Designing a Minibinder Against a HicB Family Antitoxin

The target is a type II toxin-antitoxin system HicB family antitoxin from Piscirickettsiaceae, possibly a single domain of it: MDYPLVLEPEGDAWLVDFVDVPEAHTVVYDLNAPQKAALDAFDSALELYTETKRPIPLPSSKQHGQQALYVPTTVAAKIHLYNEWLRSGLSKRELAERMGVKPPALIRLFNFRYRSRVESIEAALDALGKHLEIAVT

The starting design is a 66-residue minibinder: RRAVRFRPEDLSLAKVVLEALRRRLNREDVEALLEGLPPKFRRRVLERFREFREEFEGFFRRFRRR

Predicted complex (target, then binder):
């Protein structure tokens, strides 16, 4: 899952814009490591989306030569889980009940600052009637 | 005396909005957070913060009280 980026110079800095995630706008001073700054801004945007209960935008197709933020597969799976949960209309309590877990375990799955096990993500998606498929390309 | 902590390498629109929601910051407080940052970035953040605030006024009302 790759989110397209646009970089724009301004003085001694670079503005990093996400094509699909307006809230992830950030500034980079170290051009040797723009991916780290982009990922940090993206993680903060995920937190904002979850606190405001909005669907997390999925990435547009990357155009030729365009830079992108690579999102780790586990994070991508959590994004899909969150969006499917929102679409379901279930409360967190109702989803936790379907899964047979206590609410704190479910809260962690929707917290992008926690590293979630793929097995936990799959169990939550299964409770929503969904299935993960993985492809190596 | 307010202690609002942002490191330069950590600033993004999302962080400013989150801080504003959690600490009930007004426009003037947000402008202070952006001091010393590139002018174009500051303008975009303030523009988006205003738009976000208008779209989600109910959220900011809950956080602004108390």
């Amino acid at each position: 899952m790759d989110y397209p980026l646009v970089l724009e110079p301004e003085g001694d800095a670079w503005l990093v814009d996400f094509v699909d995630v307006p809230e992830a706008h950030t500034v980079v001073y170290d051009l040797n490591a723009p991916q780290k700054a982009a990922l940090d801004a993206f993680d903060s945007a995920l937190e904002l989306y979850t606190e405001t209960k909005r669907p997390i935008p999925l990435p547009s197709s990357k155009q030729h030569g365009q830079q992108a933020l690579y999102v780790p597969t586990t994070v991508a799976a959590k994004i899909h889980l969150y969006n499917e949960w929102l679409r379901s209309g279930l409360s967190k309590r109702e989803l936790a009940e379907r899964m047979g877990v206590k609410p704190p375990a479910l809260i962690r799955l929707f917290n992008f600052r926690y590293r979630s096990r793929v097995e936990s993500i799959e169990a939550a998606l299964d409770a929503l009637g969904k299935h993960l498929e993985i492809a190596v390309t | 005396r307010r202690a609002v902590r942002f490191r330069p390498e950590d600033l993004s629109l999302a962080k400013v909005v989150l801080e504003a929601l959690r600490r009930r910051l007004n426009r003037e407080d947000v402008e202070a957070l952006l001091e010393g940052l590139p002018p174009k970035f500051r303008r975009r953040v303030l523009e988006r913060f205003r738009e976000f605030r208008e779209e989600f006024e109910g959220f900011f009302r809950r956080f602004r009280r108390r």

The site spans two kinds of surface on the target. Its strands and nearby loops present E8, E10, L15, D17, E23, H25, T26, V27 and Y29, while a helix presents S44, E47, L48, E51 and T52, with R54 just beyond. Acidic side chains thus surround small nonpolar patches. The binder's first helix begins against target E23 and H25 and runs along the target helix, and its third helix lies across the strands.

All structures and outcomes here come from computation, and none has been measured in the laboratory. Each variant carries one or more substitutions in the binder and is compared with the incumbent, the best design so far.

Problem. What does L13H, in the binder's first helix, do to the starting design?

Solution. The variant ranks lower. Histidine keeps the leucine's packing against target E23 and H25 and its main-chain hydrogen bond to H25, while binder R44 and F52 pick up contacts. These changes do not explain the drop, though a nonpolar side chain may simply fit better here.

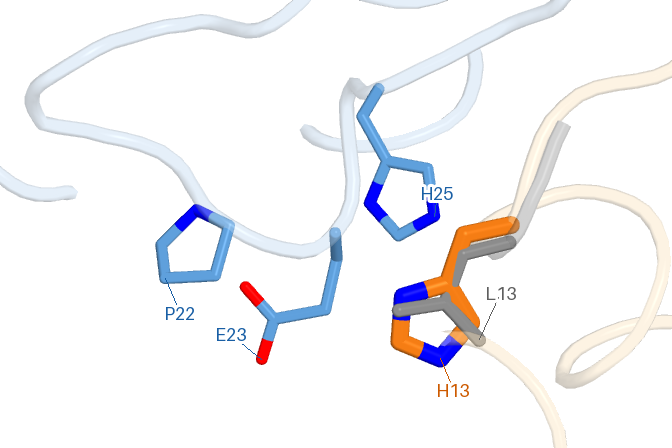
L13H beside target P22, E23 and H25, with the old side chain gray, the new one orange and target residues blue. Dashes in these pictures mark polar contacts in a single prediction; some don't hold up in repeat predictions, and the text doesn't count them.

Problem. How does K15R, in the same helix, compare?

Solution. Predicted binding is improved. The lysine forms a salt bridge with target D40 and rests on S44, whereas arginine hydrogen-bonds to S44 and pairs with E47. Its longer reach and broad guanidinium group plausibly suit these partners. Binder R44 also settles against target H25. K15R enters the incumbent.

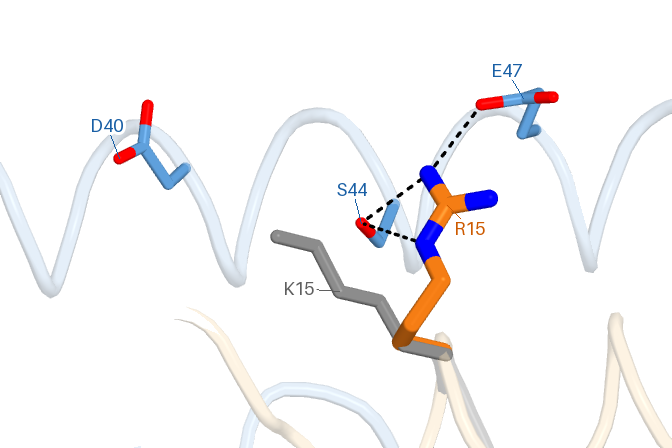
K15R with target D40, S44 and E47.

Problem. What follows from F41A, in the binder's third helix?

Solution. It ranks lower. The phenylalanine ring covers target L15, H25, T26 and V27, while alanine offers only a backbone hydrogen bond to E10. That bond and a new contact between binder A14 and target L48 apparently cannot repay the lost packing.

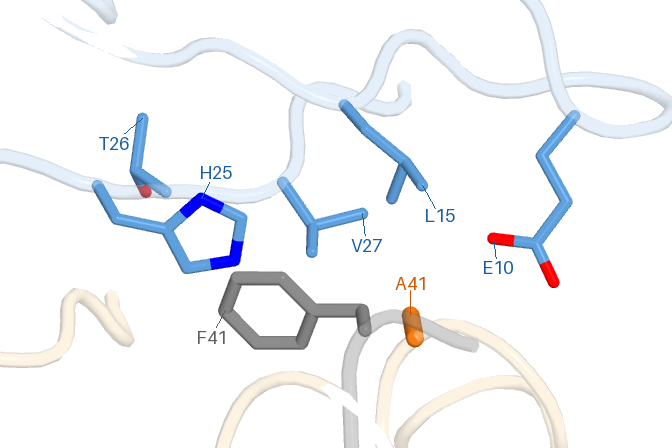
F41A with target E10, L15, H25, T26 and V27.

Problem. How does K40R/R44Q, also in the third helix, fare?

Solution. This pair ranks higher and is carried forward. Binder R40 preserves the lysine's salt bridge to target E8, backbone bond to E10 and packing on E10 and L15. Binder Q44 gives up salt bridges to target E8 and D17 but hydrogen-bonds to H25, against which it still packs. A well-placed neutral group may be worth more than an exposed ion pair, although neither substitution can be credited alone.

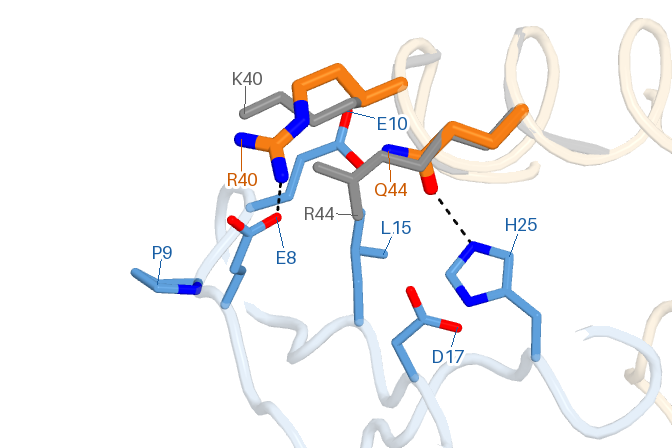
K40R/R44Q with target E8, P9, E10, L15, D17 and H25.

Problem. What happens with F41Q in this incumbent?

Solution. Predicted binding is sharply reduced. Of the ring's partners on the target, glutamine retains only V27. The backbone bonds from binder positions 40 and 41 to target E10 disappear, as does the packing of binder P38 on target E10 and V27. A polar amide seems a poor cover for this patch, and its neighbours loosen with it.

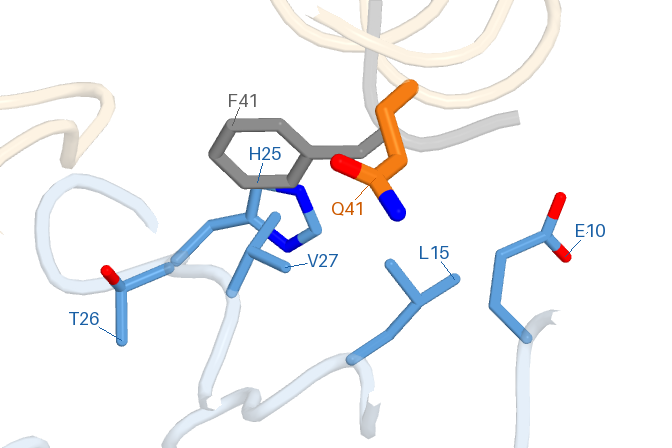
F41Q with target E10, L15, H25, T26 and V27.

Problem. Where does L37F/F41W, changing the third helix and the loop before it, rank?

Solution. It ranks lower than the incumbent. Binder F37 lies against target V27 and Y29, where leucine only grazes Y29. Binder W41 covers the same residues as phenylalanine but lacks its backbone bond to target E10. The added bulk may shift the helix, but either substitution could be responsible.

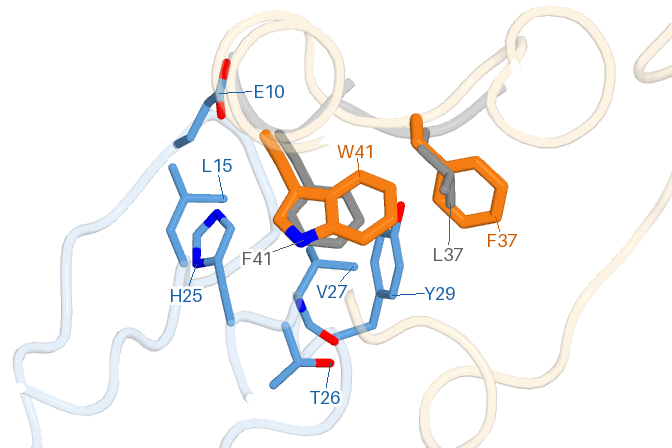
L37F/F41W with target E10, L15, H25, T26, V27 and Y29.

Problem. What is the effect of P39V/F52M, at opposite ends of the third helix?

Solution. Predicted binding is reduced. Binder V39 gains a backbone hydrogen bond to target E10, and M52 keeps the contact with target L48 while adding R54. Elsewhere, binder L13 meets target H25 and binder R48 pairs with target E23. Such gains leave the result unexplained; losing proline's rigidity or phenylalanine's flat surface might outweigh them.

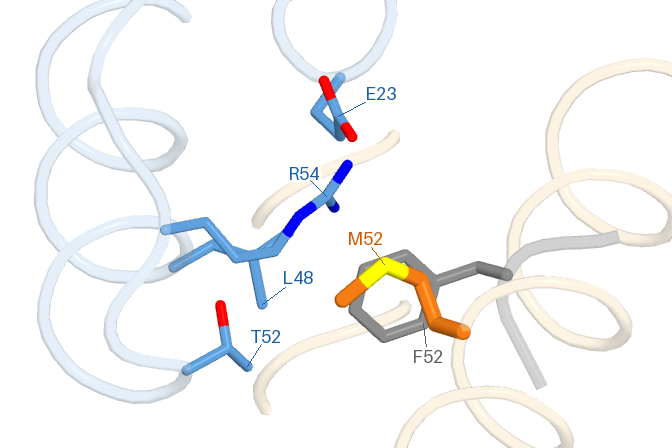
F52M with target E23, L48, T52 and R54.

Problem. How does F41A behave now that K40R/R44Q is present?

Solution. Again the variant ranks lower. Alanine merely brushes target V27 and Y29, and binder positions 40 and 41 lose their backbone bonds to target E10. The ring appears to matter in either background.

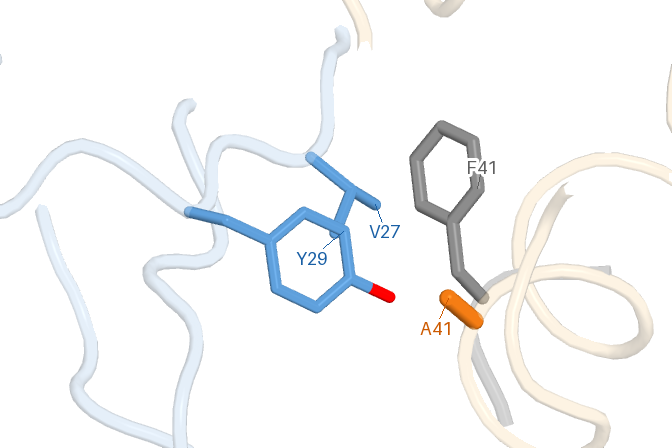
F41A with target V27 and Y29, the old binder laid onto the new pose.

Problem. What results from L18R/F41A, which alters the first and third helices together?

Solution. It ranks far lower, and no reliable bound arrangement emerges. In the incumbent, binder L18 nestles against target S44, E47 and L48. Since F41A alone costs less, L18R probably adds damage of its own, even with acidic target residues nearby.

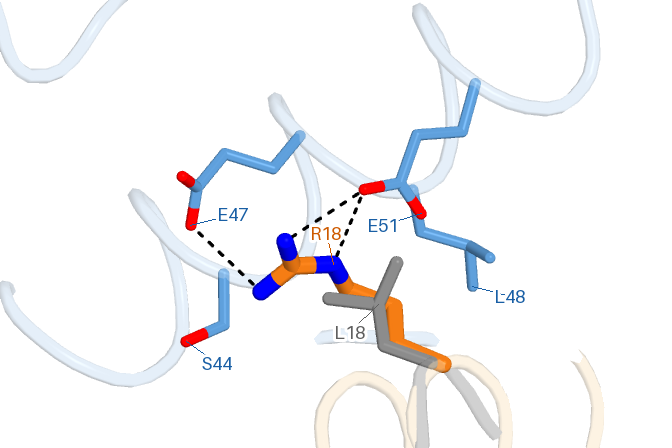
L18R with target S44, E47, L48 and E51.

Problem. What does F59Y, in the binder's fourth helix, change?

Solution. Predicted binding is essentially unchanged, and the incumbent stays. Phenylalanine leans on target T52, whereas tyrosine makes no lasting contact. That interaction seems to contribute little.

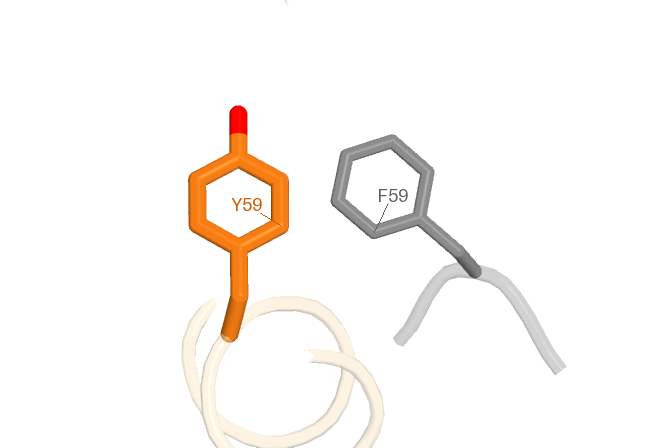
F59Y, with the old binder laid onto the new pose and no target residue near enough to draw.

Problem. How does the first helix respond to L13E?

Solution. The variant ranks far lower, and its placement on the target is uncertain. The leucine packs against target E23 while its backbone bonds to H25. A carboxylate here would probably repel E23 and disturb that pairing. Together with L13H, this suggests that the position prefers a nonpolar side chain.

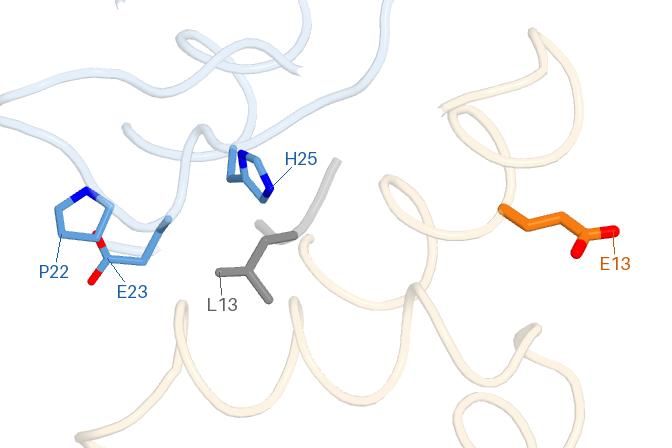
L13E with target P22, E23 and H25, the variant laid onto the earlier design's pose.

Problem. And what of F59N, in the fourth helix?

Solution. It ranks about level with the incumbent and is not kept. The contact with target T52 goes, and others reshuffle: binder R48, for example, pairs with target E23 but nears the like-charged R54, while binder L11 loses its backbone bond to target T26. Position 59 appears tolerant of quite different side chains.

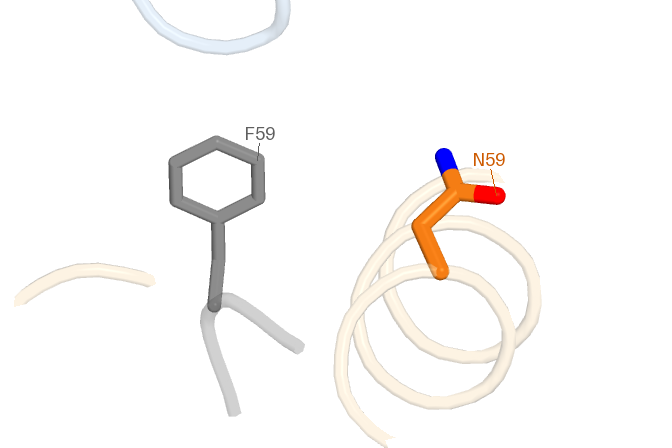
F59N, with the old binder laid onto the new pose and no target residue within drawing range.

Problem. What comes of L18Y/P38T, in the first helix and the loop before the third?

Solution. Predicted binding is greatly reduced, with no dependable pose to inspect. The pair replaces binder L18, which sits on the target helix, and P38, which rests on target E10 and V27. Tyrosine may be too bulky and threonine may relax the loop, but their effects cannot be separated.

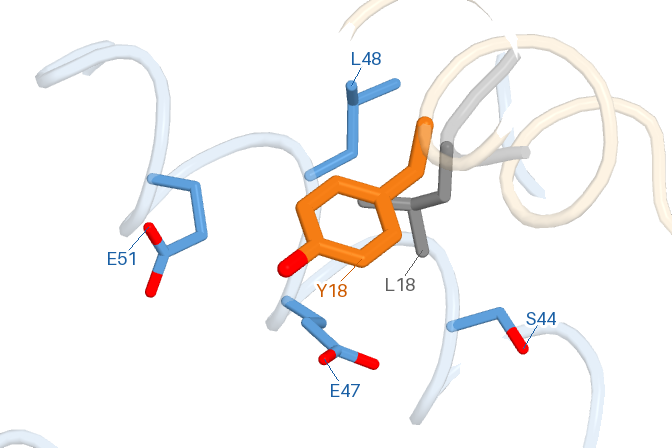
L18Y with target S44, E47, L48 and E51.

Problem. How does L18E fare on its own?

Solution. It ranks far lower. Packing on target S44, E47 and L48 gives way to a negative charge near E47 and E51. Binder R15 loses its salt bridge to target E47, and binder R22 its bridges to E47 and E51. Repulsion is a likely contributor, and all the replacements at position 18 are consistent with a preference for leucine's compact, nonpolar shape.

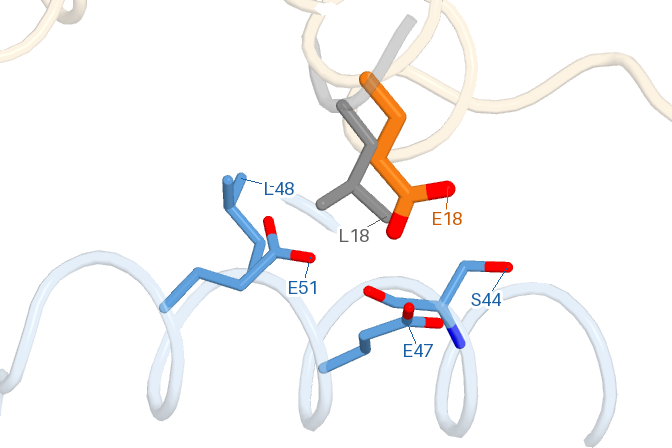
L18E with target S44, E47, L48 and E51.

Problem. What does L37V do in the loop before the third helix?

Solution. Predicted binding is much the same, so leucine stays. Either side chain only skims target Y29, which presumably leaves little to lose by shortening it.

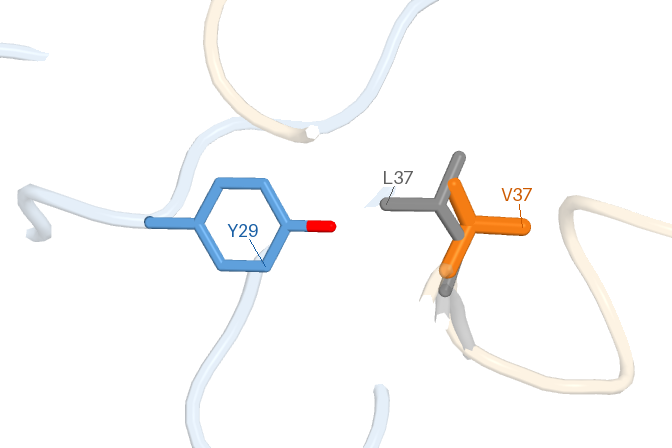
L37V with target Y29.

Problem. Where does V45M, in the third helix, stand?

Solution. It ranks higher and becomes the incumbent. Methionine, like valine, makes only glancing contact with target H25. Binder F52 gains target E23, while binder L18 leaves target S44 and binder P38 leaves target V27. The contacts give no clear reason, though methionine's greater helix-forming tendency may help.

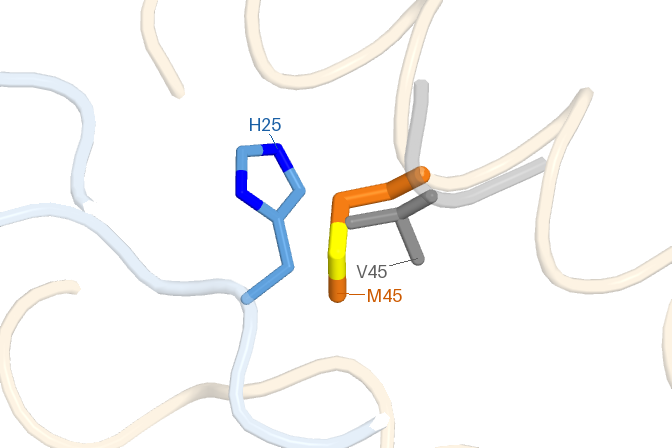
V45M with target H25.

Problem. What is the outcome of L37M/F56H, in the loops flanking the third helix?

Solution. Predicted binding is improved, and both substitutions are kept. Binder M37 lightly touches target V27 as well as Y29. Binder H56 lies against target R54, where phenylalanine has no stable contact in the preceding incumbent. Either change, or both, could account for the gain.

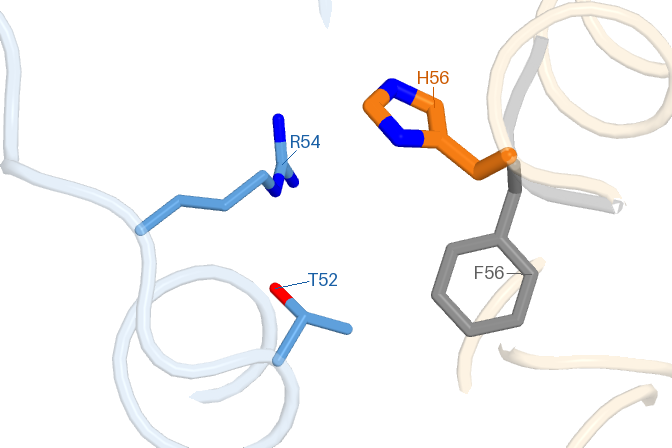
F56H with target T52 and R54.

The best design overall carries K15R/L37M/K40R/R44Q/V45M/F56H. It ranks far higher than the start, and its interface is predicted with confidence.

Its sequence is: RRAVRFRPEDLSLARVVLEALRRRLNREDVEALLEGMPPRFRRQMLERFREFREEHEGFFRRFRRR

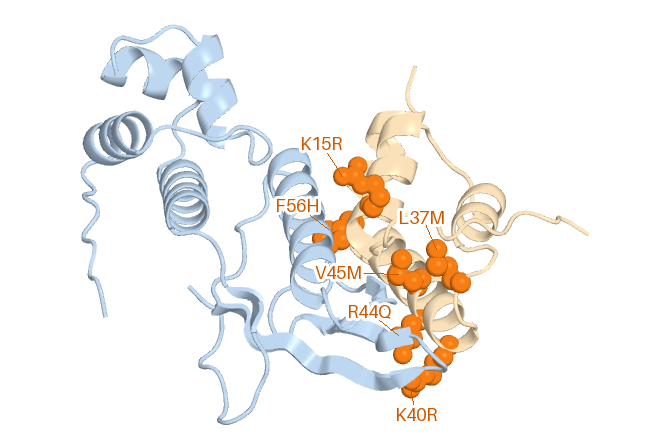
The final complex, with the target pale blue, the binder pale orange and side chains that differ from the start as orange spheres.

What, then, does this target want? The predictions favor a nonpolar core: binder F41 over target L15, H25, T26 and V27, binder L18 against target L48 and the adjacent glutamates, and binder L13 beside target E23. Main-chain hydrogen bonds from binder L11, L13 and A14 to target T26, H25 and E23 align the first helix.

Around that core, they favor arginines facing acids: binder R15 and R22 at target E47 and E51, and binder R40 at target E8. Target H25 is met by neutral side chains, binder Q44 and M45. At the margins, binder M37 and H56 are favored as a pair, while position 59 is permissive.

The predictions argue against acids at binder positions 13 and 18, histidine at 13, and a small or polar residue at 41. Larger side chains at 18 and 41, and replacements for the prolines at 38 and 39, also warrant caution, although these appear only in combination with other substitutions.